# Varying a nanobody against a Bradyrhizobium DUF5753 protein

The nanobody in this study covers a patch of strands, loops and helix on its target, a DUF5753 domain-containing protein from Bradyrhizobium. The surface mixes aromatic and aliphatic side chains with both acidic and basic ones.

Target sequence: MIIECFGGGIVRLGEPLDFRRFKLVLHADAAPGTEAWPGITLLDDRDALVSIDLVPTLAGRPDDAGWDQRYAEMVDKAREHGWIDAERHAIRAHVERMS

Starting nanobody: EVQLVESGGGLVKPGGSLRLSCAASGFTLGQYGMAWFRQAPGKEREFVSKISLKGKTDYADSVKGRFTISRDNAKNSLYLQMNSLRAEDTAVYYCARAKPFEEDDYDIWGQGTLVTVSS

The predicted pose of the binder on its target:
């Protein structure tokens, strides 16, 4: 599952049926030094926090009724591995930059 | 800026011991899975040991019982205690930071420290 950040504060969901992977992609028009994406906190050049509640609201989410349950299961498994920031209610994500 | 810097490599006789250190800067080491890899001349890079952010350790069969991975969150550092060293342990040793969700995939690597085990 990919959290795709674009210029102008635009966020969308890519690969929404892949519950085994979770990462953030900063597209070439994204300017993290001068703009922000609601529900996303950049921790360093390679790591971010993504609000658990943000993801189901993103464009690109399937209308499949089973998706919400599978997403909740992915979050529960991420919590077992320590990839959840409980205080911020967020998922830790690796950051990729598109050139 | 995010960096890993290894140290503690050197020349040691067979049966000897070394302790490798890996200093992290620009991030909190204890919030990530961390690993040691090594690469001998003419060989592919190979897994040595890993420690999860929850403290679970794992080792390659070739080093089990001889090597111990640990970390010190107060010093923001990862360690590899190497005992009973053998000639086949000669390699450049690298520390690496694991990606979340992509176990056994690493996004930050140190430049390495050379360990030579020779008579």
């Amino acid at each position: 599952m990919i959290i795709e950040c674009f210029g102008g504060g635009i966020v969308r969901l890519g690969e929404p049926l892949d519950f085994r992977r979770f990462k953030l992609v900063l597209h070439a028009d994204a300017a993290p030094g001068t703009e922000a994406w609601p529900g996303i906190t950049l921790l360093d050049d390679r790591d971010a926090l993504v609000s658990i509640d943000l993801v189901p609201t993103l464009a690109g989410r399937p209308d499949d009724a089973g998706w919400d349950q599978r997403y909740a299961e992915m979050v529960d498994k991420a919590r077992e591995h320590g990839w959840i920031d409980a205080e911020r209610h967020a998922i830790r994500a690796h950051v990729e930059r598109m050139s | 800026e995010v960096q890993l810097v290894e140290s503690g490599g050197g020349l040691v006789k067979p049966g000897g011991s070394l302790r490798l250190s890996c200093a992290a800067s620009g991030f909190t080491l204890g919030q990530y899975g961390m690993a040691w890899f090594r690469q001998a001349p003419g060989k592919e890079r190979e897994f040595v040991s890993k420690i999860s952010l929850k403290g679970k350790t794992d080792y390659a069969d070739s080093v089990k019982g001889r090597f111990t991975i640990s970390r010190d969150n107060a010093k923001n550092s990862l360690y590899l205690q190497m005992n009973s060293l053998r000639a086949e342990d000669t390699a450049v040793y690298y520390c690496a930071r694991a990606k979340p969700f992509e176990e056994d995939d690493y996004d930050i690597w140190g430049q390495g420290t050379l360990v030579t085990v020779s008579s």

Residues are numbered sequentially along each chain, without an antibody numbering scheme. At the start, the binder's CDR3 loop makes most of the contact, covering target Phe22, Met74, Trp83 and Ile91 and reaching target Arg21, Asp44 and Arg46. CDR1 meets target Asp47, and CDR2 lies against target Gly82.

Every structure and outcome here reflects a computer model's picture of the interface, and none comes from an experiment. Each mutant is built on the reference, the best binder so far, and compared with it.

1. R97L+I108F alters two CDR3 residues: Arg97, which forms a salt bridge with target Asp44, and Ile108, which rests against target Arg46. Predicted affinity stands below that of the reference, so the starting design stays. The mutant cannot be placed reliably on the target, leaving its contacts unknown. Leucine cannot form the salt bridge, a plausible cost, but either mutation could be responsible.

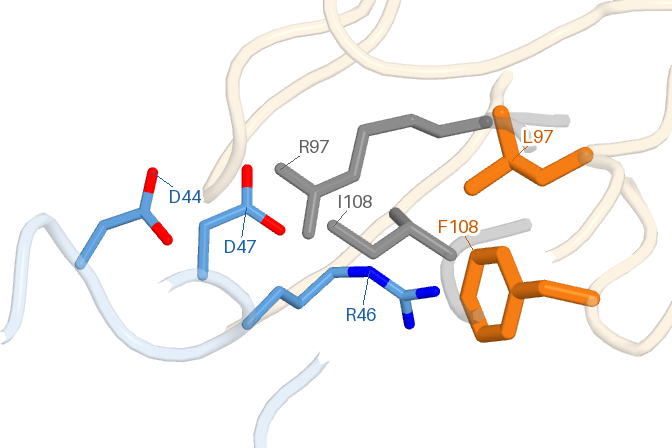
R97L+I108F beside target Asp44, Arg46 and Asp47, with old side chains in gray, new ones in orange and target residues in blue. Dashes in these pictures mark polar contacts in a single prediction; some don't hold up in repeat predictions, and the text doesn't count them.

2. F101W enlarges a CDR3 ring that sits among target Arg21, Phe22, Met74, Ala78, Trp83 and Ile91. The mutation strengthens predicted binding, and this mutant becomes the reference. Trp101 keeps those neighbors, reaches target Arg20 and hydrogen-bonds to the backbone of target Arg92. The indole probably fills this largely nonpolar pocket more fully, and its NH supplies a donor that phenylalanine lacks.

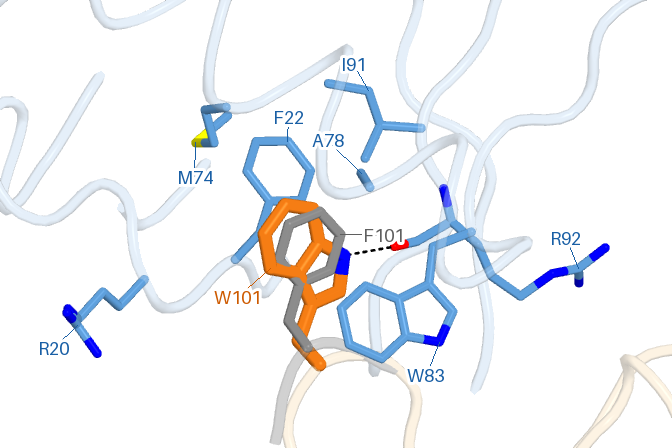
F101W among target Arg20, Phe22, Met74, Ala78, Trp83, Ile91 and Arg92.

3. W101F+E103R returns phenylalanine to that pocket and reverses the charge of CDR3 Glu103, which leans on target Trp83. In the model, the pair seems unfavorable to binding, and it is set aside. Phe101 gives up the contact with target Arg20 and the backbone hydrogen bond, while Arg103 finds no lasting partner. Binder Lys54 gains a hydrogen bond to the backbone of target Arg79. Removing the tryptophan could explain the decline, so the effect of E103R is uncertain.

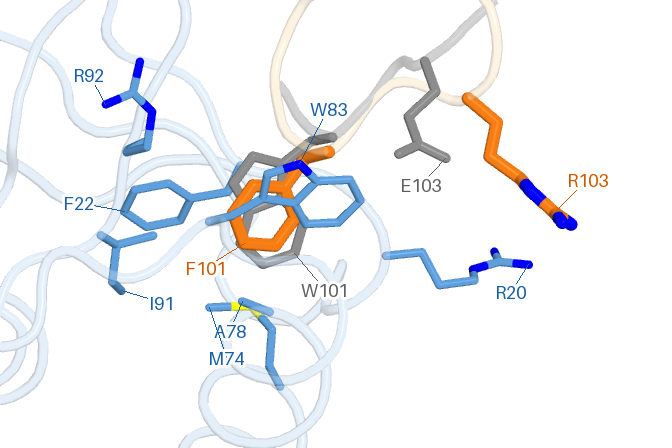
W101F+E103R with target Arg20, Phe22, Met74, Trp83 and Arg92.

4. K54Y+P100I replaces CDR2 Lys54, which grazes target residues Arg79 to Gly82, and CDR3 Pro100, which nestles against target Trp83, Arg92, Ala93 and His94. When you put both into the binder, predicted affinity roughly holds, and the reference stays. Tyr54 contacts target His81 and Gly82, while Ile100 trades target Ala93 and His94 for Asp47. Binder Asp107 also comes close to the like-charged target Asp47. Gains and losses may cancel, or both mutations may matter little.

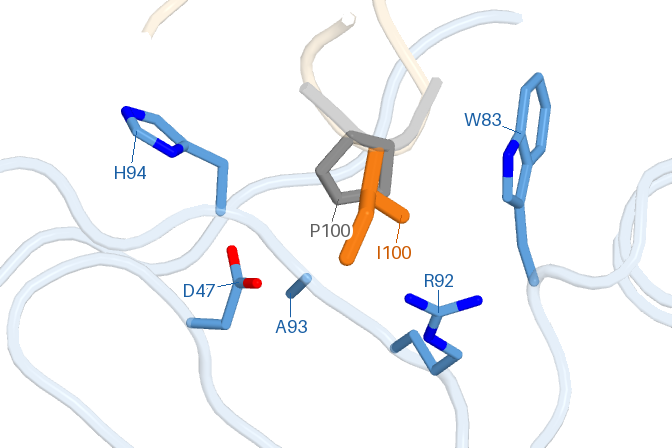
P100I with target Asp47, Trp83, Arg92, Ala93 and His94.

5. P100S puts a small polar residue in place of the proline lying against target Trp83 and Arg92 to His94. Computed affinity stands far below that of the reference, and proline is kept. No dependable binding arrangement emerges. Serine offers less nonpolar surface and frees the backbone. Since isoleucine is tolerated in mutant 4, albeit alongside another mutation, the lost surface may matter more.

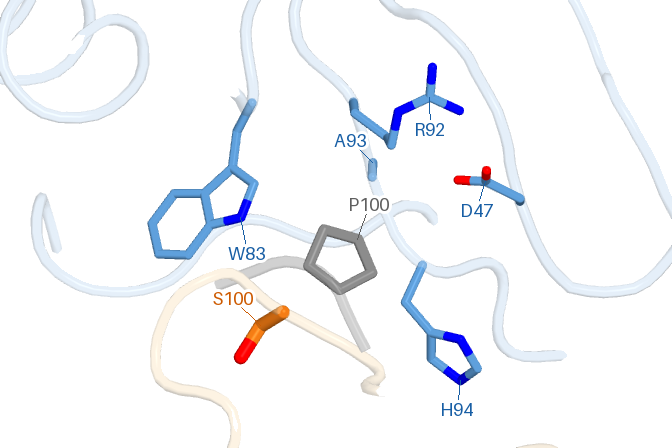
P100S laid onto the earlier design's pose, with target Asp47, Trp83, Arg92, Ala93 and His94.

6. E102D shortens CDR3 Glu102, which forms a salt bridge with target Arg21. The mutation leaves predicted binding about unchanged and is not carried forward. Asp102 makes no persistent contact, while binder Tyr32 picks up one with target Arg92. The bridge seems to contribute little, as is common for ion pairs that compete with water.

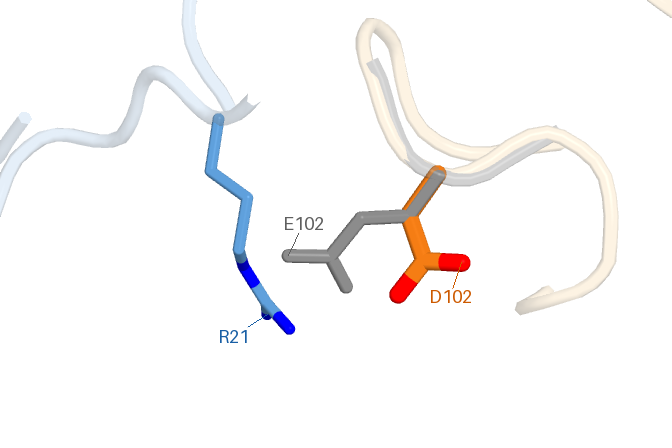
E102D beside target Arg21.

7. P100D brings a negative charge to the spot where binder Pro100 meets target Trp83, Arg92, Ala93 and His94. Placed in the reference, it appears unfavorable to modelled binding and is dropped. Asp100 forms a salt bridge with target Arg21 in place of the proline's contacts, and binder Val2 and Arg97 both lose hold of target Asp44. The new ion pair probably cannot repay those losses.

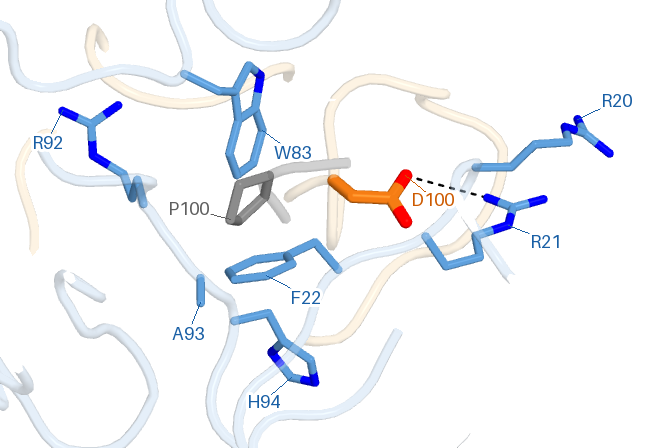
P100D with target Arg21, Trp83, Arg92, Ala93 and His94.

8. Y32E+L53F changes CDR1 Tyr32, which touches and hydrogen-bonds to target Asp47, and CDR2 Leu53, which covers target Gly82. When you introduce the pair, predicted affinity falls, so the reference stays. Glu32 forms a salt bridge with target Arg92, and Phe53 spans target His81 and Gly82. Target Asp47 gains a bridge to binder Arg97 but also has acidic binder Asp107 nearby. Losing the tyrosine's contacts may outweigh the gains, although the bulkier Phe53 could also be at fault.

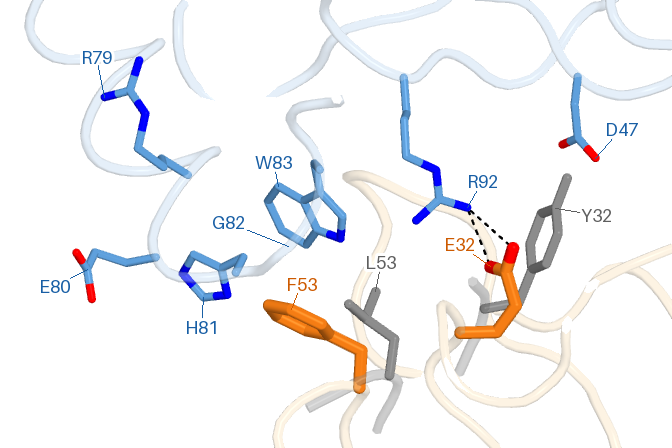
Y32E+L53F with target Asp47, His81, Gly82 and Arg92.

9. W101Y exchanges the indole that occupies the pocket around target Phe22, Met74 and Trp83 for a phenol. It greatly weakens predicted binding, and tryptophan remains. The model settles on no trustworthy complex. Phenylalanine does sit in this pocket, so smaller size alone is an unlikely explanation. Tyrosine's hydroxyl may end up in nonpolar surroundings without a partner.

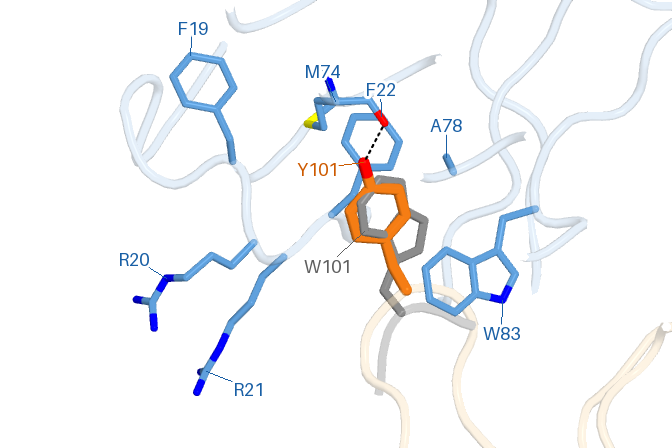
W101Y among target Phe19, Arg20, Arg21, Phe22, Met74, Ala78 and Trp83.

10. Q31D+D107S adds an acid to CDR1 and removes one from CDR3. Binder Gln31 hydrogen-bonds to target Arg92, while binder Asp107 touches and hydrogen-bonds to target Arg46 and His94. Predicted affinity stands above that of the reference, and both mutations are carried forward. Asp31 forms a salt bridge with target Arg92, and Ser107 keeps only the backbone hydrogen bond to target Arg46. Target Asp47 now pairs with binder Arg97 and touches binder Pro100. Charge matching probably improves, with an acid added beside an arginine and another withdrawn from near an aspartate, but the two effects cannot be separated.

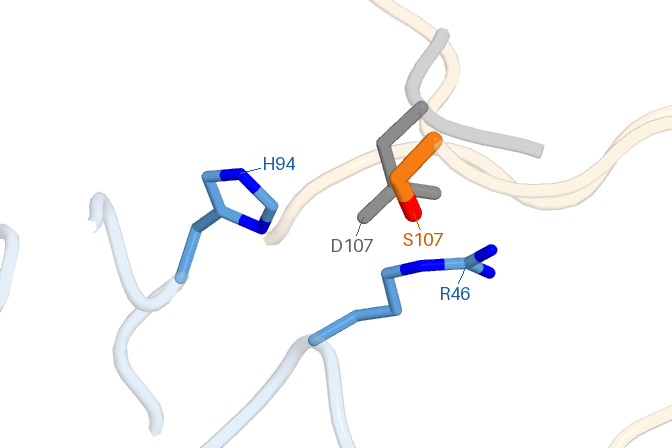
D107S with target Arg46 and His94.

11. D31T+L53D replaces the aspartate paired with target Arg92 and the leucine over target Gly82. Together they seem unfavorable to computed binding, and neither is kept. Thr31 only brushes target Gly82 and Arg92. Asp53 contacts target His81 and hydrogen-bonds to the backbone of target Gly82, while binder Lys54 slips off target His81. Both the broken salt bridge and the cost of stripping water from Asp53 are plausible causes.

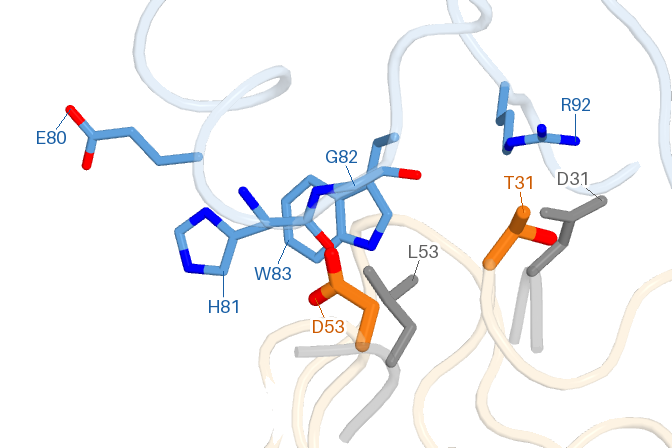
D31T+L53D with target Glu80, His81, Gly82, Trp83 and Arg92.

12. K54T+I108Y changes binder Lys54, which in this reference rests on target His81, and binder Ile108, which lies against target Arg46. When you make both changes, predicted affinity rises, giving a new reference. Thr54 merely skims target Glu80. Tyr108 keeps the contact with target Arg46, and binder Ser107 now presses against that arginine too, while binder Arg97 and Pro100 let go of target Asp47. An aromatic ring can pair well with arginine's flat, charged group, which may explain the gain, though trimming the lysine could also contribute.

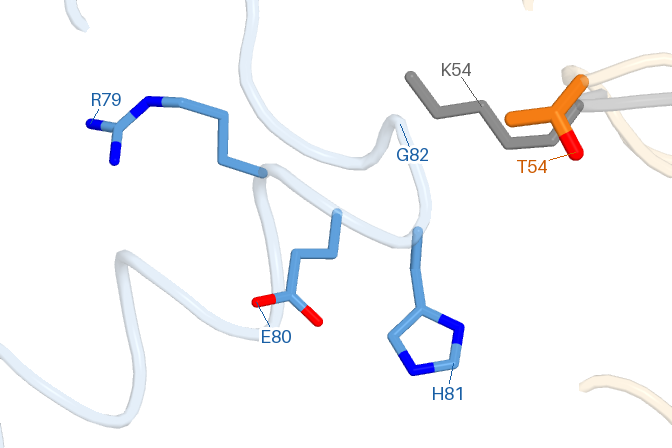
K54T with target Arg79, Glu80, His81 and Gly82.

13. P100D now enters the updated reference, where the proline still contacts target Trp83, Arg92, Ala93 and His94. Expected affinity stands far below that of the reference, which is retained. The mutant has no reliable placement on the target. As mutants 5 and 7 suggest, this spot seems to need a nonpolar side chain, and the mutations accepted elsewhere do not relieve that need.

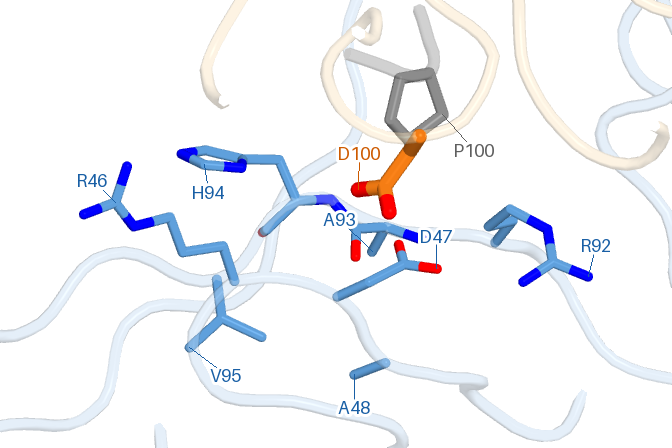
P100D laid onto the earlier design's pose, with target Arg46, Asp47, Arg92, Ala93 and His94.

14. L53P puts proline into CDR2 where leucine covers target Gly82. It strengthens modelled binding and joins the reference. Pro53 touches the same glycine, so the contacts do not explain the gain. Proline restricts the backbone and may hold the loop in a shape suited to this surface.

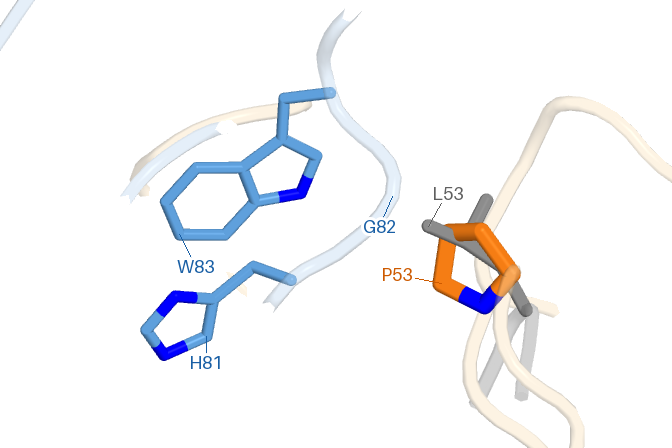
L53P with target His81, Gly82 and Trp83.

15. P53I+Y108I substitutes isoleucine for both the proline on target Gly82 and the tyrosine on target Arg46. The combination appears unfavorable to predicted binding, and the reference stays. Each isoleucine keeps its predecessor's partner, but binder Ser107 no longer presses against target Arg46. This fits a benefit from a constrained CDR2, a ring beside the arginine, or both, without telling them apart.

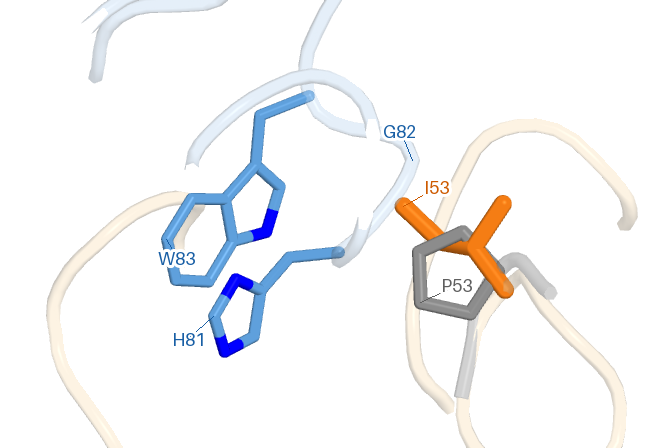
P53I with target His81, Gly82 and Trp83.

16. Y32W+Y108K replaces two binder tyrosines, one hydrogen-bonded to target Asp47 and the other lying against target Arg46. When you put these into the binder, predicted affinity falls steeply, and neither is kept. Trp32 touches target Leu43 and Asp47 without the hydrogen bond, although binder Ser107 gains one to that aspartate. Lys108 forms a salt bridge with target Asp45 but sits against the positive target Arg46. That repulsion and the loss of the tyrosines' interactions may together outweigh the new bonds.

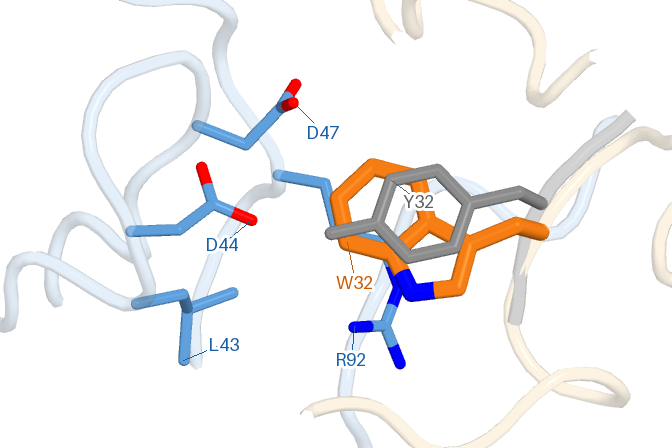
Y32W with target Leu43, Asp44, Asp47 and Arg92.

The best design overall is mutant 14, which carries Q31D+L53P+K54T+F101W+D107S+I108Y. It is predicted to bind far better than the starting nanobody, and its interface is modelled with confidence.

Final nanobody: EVQLVESGGGLVKPGGSLRLSCAASGFTLGDYGMAWFRQAPGKEREFVSKISPTGKTDYADSVKGRFTISRDNAKNSLYLQMNSLRAEDTAVYYCARAKPWEEDDYSYWGQGTLVTVSS

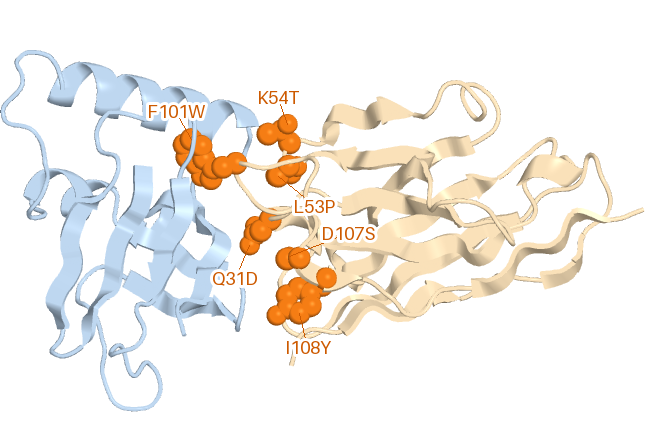
The whole final complex, with the target in pale blue, the binder in pale orange and the side chains that differ from the start as orange spheres.

Against this target, the predictions favor an interface centered on binder positions 100 and 101. Position 101 does best with tryptophan, which fills the pocket around target Phe22, Met74 and Trp83 and hydrogen-bonds to the target backbone. Position 100 favors a nonpolar side chain, with proline retained and isoleucine tolerated in a double mutant. In CDR2, proline is preferred at position 53, over target Gly82.

Around this center, the evidence comes from paired mutations and is less certain. The favored binder sets Asp31 against target Arg92, Tyr32 against target Asp47, Arg97 against target Asp44, and a neutral Ser107 and aromatic Tyr108 against target Arg46. It seems to need little direct contact from positions 54 and 102.

The predictions argue against serine or aspartate at binder position 100 and tyrosine at 101, and more tentatively against replacing Tyr32 or placing a positive charge at 108. They also discourage giving up a well-fitted ring for a new salt bridge, a trade that accompanies weaker predicted binding at positions 32, 100 and 108.